Shaping a minibinder against bacterial PyrR

This site on the bifunctional protein PyrR poses a problem of mixed chemistry. Leucines, isoleucines and prolines lie among arginines, acidic side chains and stretches of strand and loop, so a binder must cover greasy surface while accommodating the polar groups around it.

Target sequence: MVENGSRVVMEARDIRSALERLAREIVEQPVDPNGLALVGIHTGGVFLAKRLETLISKKLKHSIPVGTLDITLYRDDWTRLHTQPVVRATNLPFPMDDRDVVLVDDVLYTGRTIRAALDALIDYGRPKRVQVAALVDRGHRELPICGQFIGIELKTRSDEQVNVLLKEKDGVDRVVIEQAAQARKA

Starting minibinder: QRRIRLEDFDFEEAERQVLAGVYDIEHFLAFQDILDNDPEFAELWERIRRQGLDNREQIRELFEELRRRQ

Predicted structure:
């Protein structure tokens, strides 16, 4: 569906199908599922991580831990001298050390969000490794960062914005691409 | 806080992590510190900001360049 300079690239069924595939890929990897945990980056990543946990727990026949991470205070990547606690929205209710952590975001773009998340996580422990998952990889990386579990890869223009709409926050599941000029009219 | 000197850093390991999307946090952050703070890479970073690293081939080219400068 296109709406005045925007176009729909995923509907609810496409998002559901992508998440089912990602859950399968996560479960089928050669790691101990008892060491597996999900961490969602606020806000879209949190909802996606919780949906993924539901799908994964059905496949494993047991739950795995899910955490939430706010990287707002870490987004000023240029200062790097500031490590600020993100206490208010960050909830990691499991031991971090030696876990295989799947870090979940809605859109992989410049890589700056992932960089900030890795910087934030080290304040909470030493995972065995962190695996990056995103529903959408839109390209335009500014840091050398890839994701391991990607729902869809899009080729976008630098003047486009990718919006992941999720029922939990927006009332609808949809991925849309909007022109930057359209976004500024609001 | 441990500084890893440029000539001692394992860029092959960093490349493997980046291309796989699987990170050892301390190794990756050390990698980022080298890139952010080594003046030899300032022009490289400016080019990357303008061009992007949109695909895995561009990332491999970055790591080839990093190894050449090592």

Every statement about binding here rests on a computed assessment of a modelled complex, and neither structures nor outcomes are measured. Residues numbered up to 70 are the binder's, and all higher numbers are the target's. Each variant is built from and compared with the best design so far, and its mutations are kept only if it improves on that design.

Q: What happens with Q32K in helix 2, G52W in a loop and R56L in helix 4?

A: The variant is expected to be a much weaker binder. Gln32 rests against Arg115, and lysine, although it pairs with Asp119, probably suffers from being a second positive charge beside that arginine. Positions 52 and 56 lose their faint contacts, so the blame may be shared.

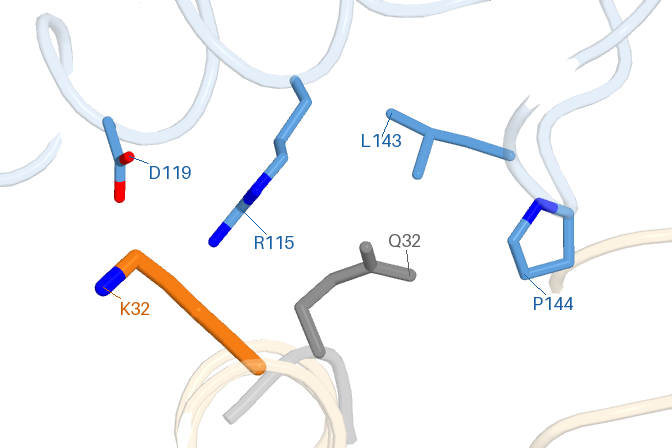
Q32K near target Arg115 and Asp119, with the old side chain gray, the new one orange and the target's residues blue. In every panel, a dashed line is a polar contact in that particular model; the text follows the consensus of the predictions, so the two can differ.

Q: How do I25L, F28H and L29R, all in helix 2, affect the design?

A: They are predicted to weaken binding greatly, and no reliable bound arrangement emerges. The original residues cover a hydrophobic patch that includes Leu118, Ile122, Val130 and Ile145. Changing one side chain's branching and making two others polar plausibly spoils that fit.

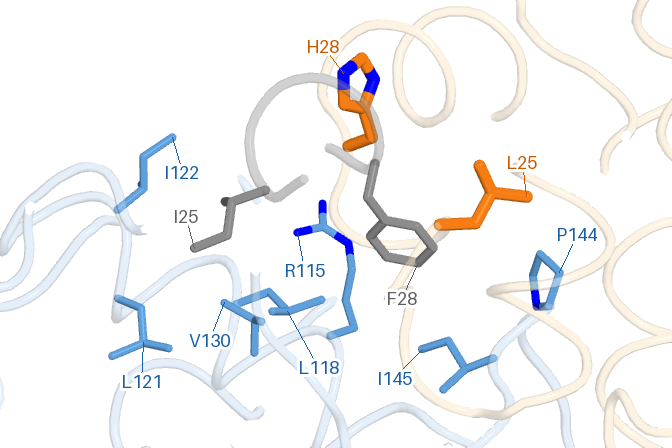
F28H and I25L laid onto the earlier design's pose, near target Leu118, Ile122, Val130 and Ile145.

Q: What about F31Q in helix 2 with the loop mutations Y23F and L53E?

A: Predicted binding stays about the same. Phe23 loses tyrosine's hydrogen bond to the Cys146 backbone but keeps its packing and its backbone bond to Val130, suggesting the hydroxyl is dispensable. Gln31 only grazes Pro144 and Glu53 leaves the interface, losses that new backbone bonds from Val18 and Trp45 may offset.

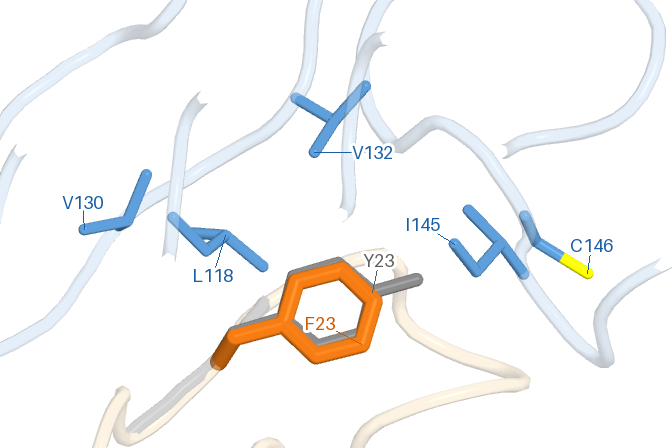
Y23F beside target Leu118, Val130, Val132 and Cys146.

Q: How does the design fare with L29F in helix 2, D54F in a loop and L62N in helix 4?

A: A much weaker binder is expected. Phe29 adds Arg115 and Leu118 to leucine's contacts, but Phe54 trades a hydrogen bond to the His140 backbone for contact with Arg141, and polar Asn62 lets go of Pro144. These losses may outweigh the added contact, or the ring at 29 may itself fit poorly.

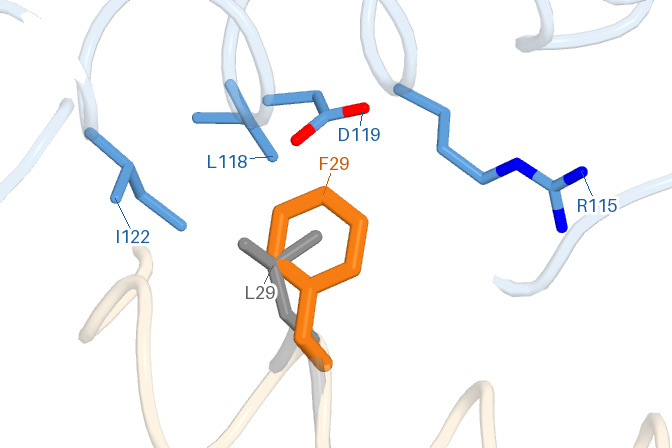
L29F among target Arg115, Leu118, Asp119 and Ile122.

Q: What follows from V22S in a loop and D36E in helix 2?

A: The pair is predicted to strengthen binding, and both mutations are carried forward. Longer Glu36 forms a salt bridge with Arg115, which aspartate hardly reaches. Ser22 only brushes Arg129, Gln131 and Gln148, polar neighbours that may suit it better than they suit valine. Either change could be responsible.

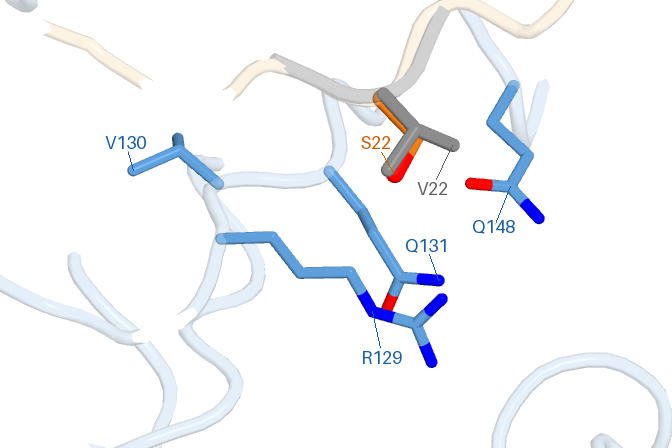
V22S next to target Arg129, Gln131 and Gln148.

Q: What do R56E and I59V in helix 4 do?

A: This variant is expected to be a weaker binder. Arg56 lies against Cys146 and hydrogen-bonds to the Gly147 backbone, while glutamate makes no lasting contact. Position 59 skims Cys146 either way, so the charge reversal is the likelier cause.

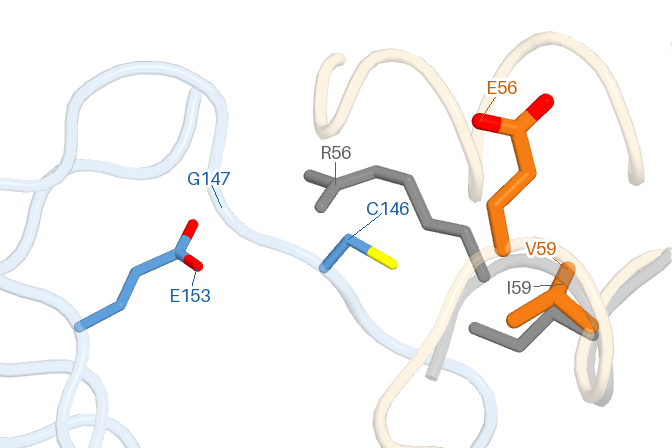
R56E and I59V near target Cys146, Gly147 and Glu153.

Q: Where do E26L and L29F in helix 2 lead?

A: Binding is predicted to weaken. Leu26 still touches Arg126 but cannot make glutamate's salt bridge, and it loses Ile122. Phe29 again broadens its contacts, reaching Leu118 and Ile122, yet the extra coverage does not bring a net benefit.

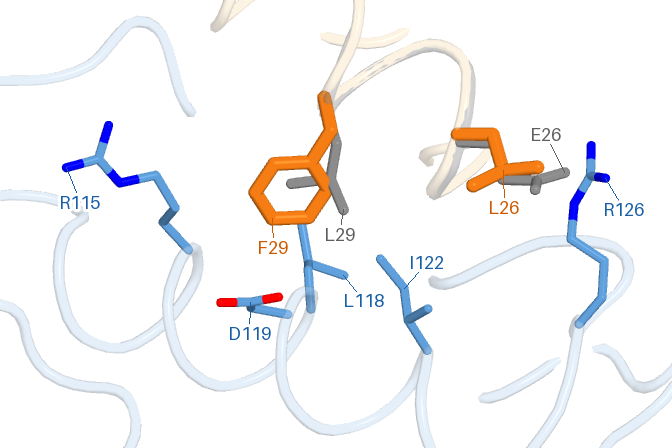
E26L and L29F beside target Leu118, Ile122 and Arg126.

Q: What if E26L is paired with L35P, also in helix 2?

A: The prediction is a far weaker binder, with no dependable placement on the target. Beyond the loss of the partner for Arg126, proline replaces a leucine that rests on Pro144. Lacking a backbone amide hydrogen, it may also distort the helix.

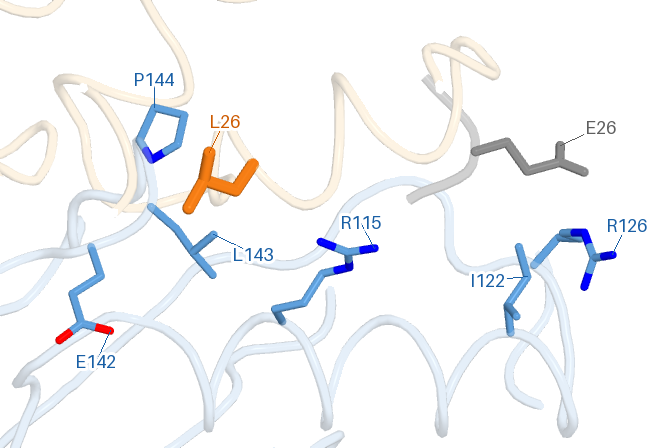
E26L laid onto the earlier design's pose, near target Ile122 and Arg126.

Q: What comes of Q32M and E36D in helix 2 with F41V in helix 3?

A: This is expected to be a stronger binder, and it becomes the best design so far. Met32 touches Arg115 and Pro144 as glutamine does, but its nonpolar chain may suit the proline ring and arginine's aliphatic stem better. Asp36 keeps the salt bridge, and position 41 has no stable contact before or after. Leu29 gains Leu118 and Ile122, and Trp45 bonds to the Glu142 backbone, but no single mutation can be credited.

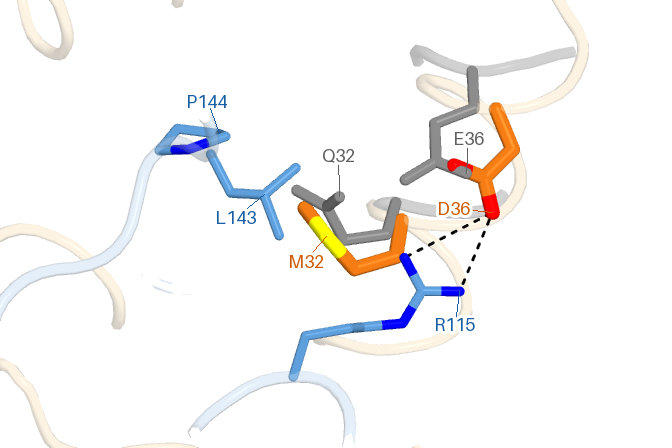
Q32M and E36D near target Arg115, Leu143 and Pro144.

Q: How do I25M and F31S in helix 2 combine with I59P in helix 4?

A: Together they are predicted to weaken binding sharply. The binder shifts, Ile25's hold on Leu118, Ile122, Pro127 and Val130 disappears, and positions 31 and 59 both leave Pro144. Glu26 also loses Arg126. Disturbing two hydrophobic anchors while putting proline in a helix is probably too much.

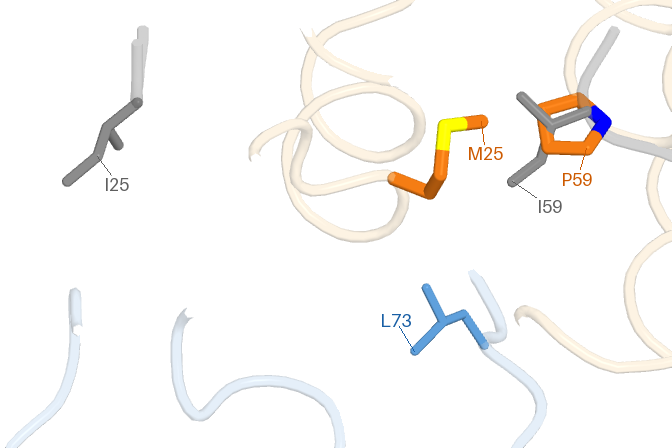
I25M and I59P, with the old binder laid onto the new pose and target Leu73 drawn.

Q: What is the effect of M32G in helix 2 and R49E in helix 3?

A: The design is expected to become a weaker binder. Glycine makes a backbone hydrogen bond to Arg115 but has no side chain to cover Pro144. Arg49 lies against Glu142 and bonds to the Arg141 backbone; glutamate does neither, perhaps because Glu142 repels it.

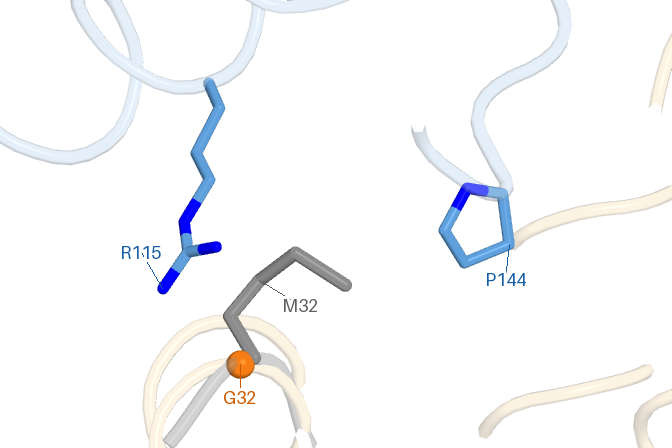
M32G beside target Arg115 and Pro144.

Q: What about the neighbouring loop mutations S22E and Y23P?

A: They are predicted to weaken binding, even though Glu22 gains a salt bridge with Arg129 and a hydrogen bond to Gln148. Pro23 fits against Leu118, Val132 and Ile145 but loses tyrosine's bonds to Val130 and Cys146. Since phenylalanine was tolerated, the missing backbone bond to Val130 is the more likely cost.

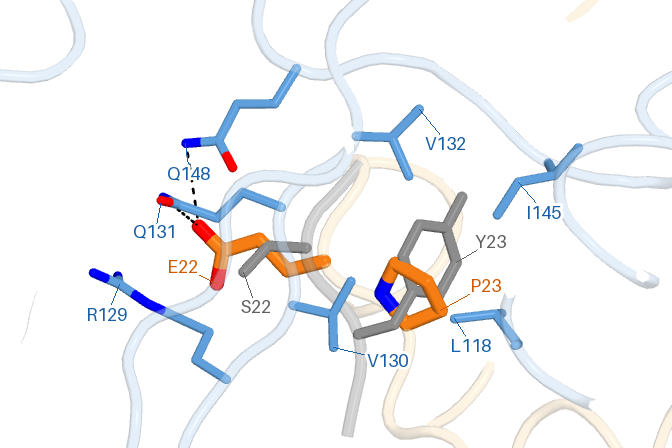
S22E and Y23P near target Arg129, Val130, Val132 and Gln148.

Q: How does the design respond to L29A and D36E in helix 2?

A: Little change in binding is expected. Alanine gives up most of leucine's contact with Leu118, Asp119 and Ile122, suggesting that bulk at 29 is not essential. Either acid at 36 pairs with Arg115.

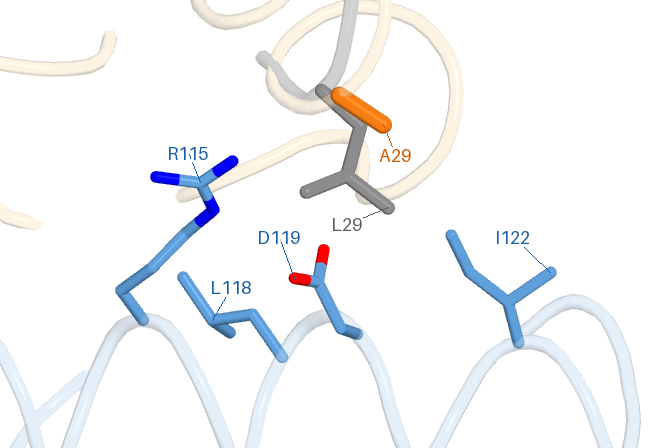
L29A facing target Leu118, Asp119 and Ile122.

Q: What results from A20Y in helix 1, Y23P in the loop and W45Y in helix 3?

A: The model predicts a much weaker binder. Pro23 again loses the Val130 bond, and Gly21 loses its bond to Val132, undoing the backbone pairing with the target's strand. Tyr20 makes only glancing contact, while Tyr45 keeps Pro144 and bonds to the backbone of Glu142 and Leu143. The lost pairing is a plausible main cause.

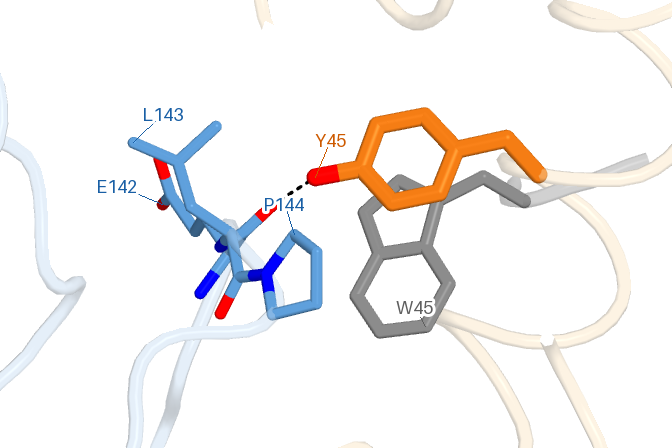
W45Y against target Glu142, Leu143 and Pro144.

Q: What happens with L29M in helix 2 and N55E in helix 4?

A: Expected binding is essentially unchanged. Met29 keeps only Asp119 of leucine's partners. Where asparagine simply touches Arg141, Glu55 adds a salt bridge and bonds to the backbone of His140 and Arg141, but it sits close to Asp137. Gains and losses may cancel.

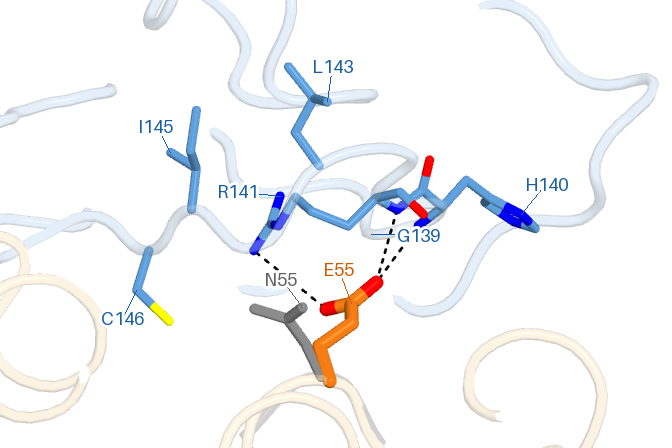
N55E near target Gly139, His140 and Arg141.

The best design overall carries V22S, Q32M and F41V, with position 36 back at its original aspartate. It is expected to be a stronger binder than the starting design, and its interface is modelled with confidence.

Final minibinder: QRRIRLEDFDFEEAERQVLAGSYDIEHFLAFMDILDNDPEVAELWERIRRQGLDNREQIRELFEELRRRQ

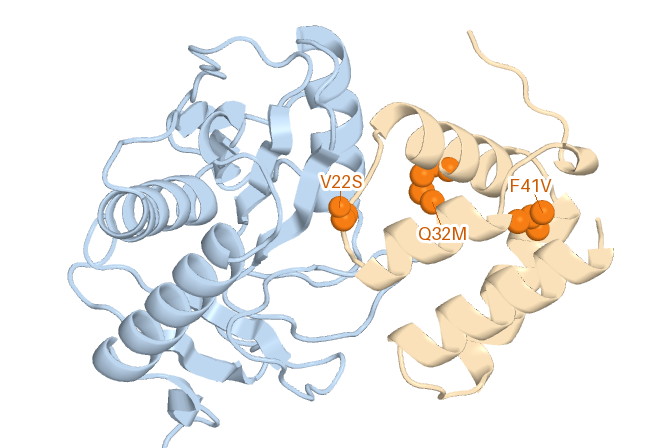
The whole final complex, with the target pale blue, the binder pale orange and side chains that differ from the start as orange spheres.

Because mutations come in groups, the lessons for single positions are inferences. The predictions favor hydrophobic Ile25 and Phe28 on the patch around Leu118, and nonpolar cover for Pro144 from Met32, Leu35, Trp45, Ile59 and Leu62. Gly21 and an aromatic residue at 23 should keep their backbone bonds to Val132 and Val130. Around these, the favored charges are Glu26 for Arg126, either acid at 36 for Arg115, Arg49 beside Glu142 and Arg56 for Glu153. Serine is accommodated at 22, and position 29 tolerates leucine, alanine or methionine.

The predictions argue against proline at 23 or in the contacting helices, lysine or glycine at 32, phenylalanine or arginine at 29, replacing Ile25 or Glu26, and turning Arg49 or Arg56 into acids.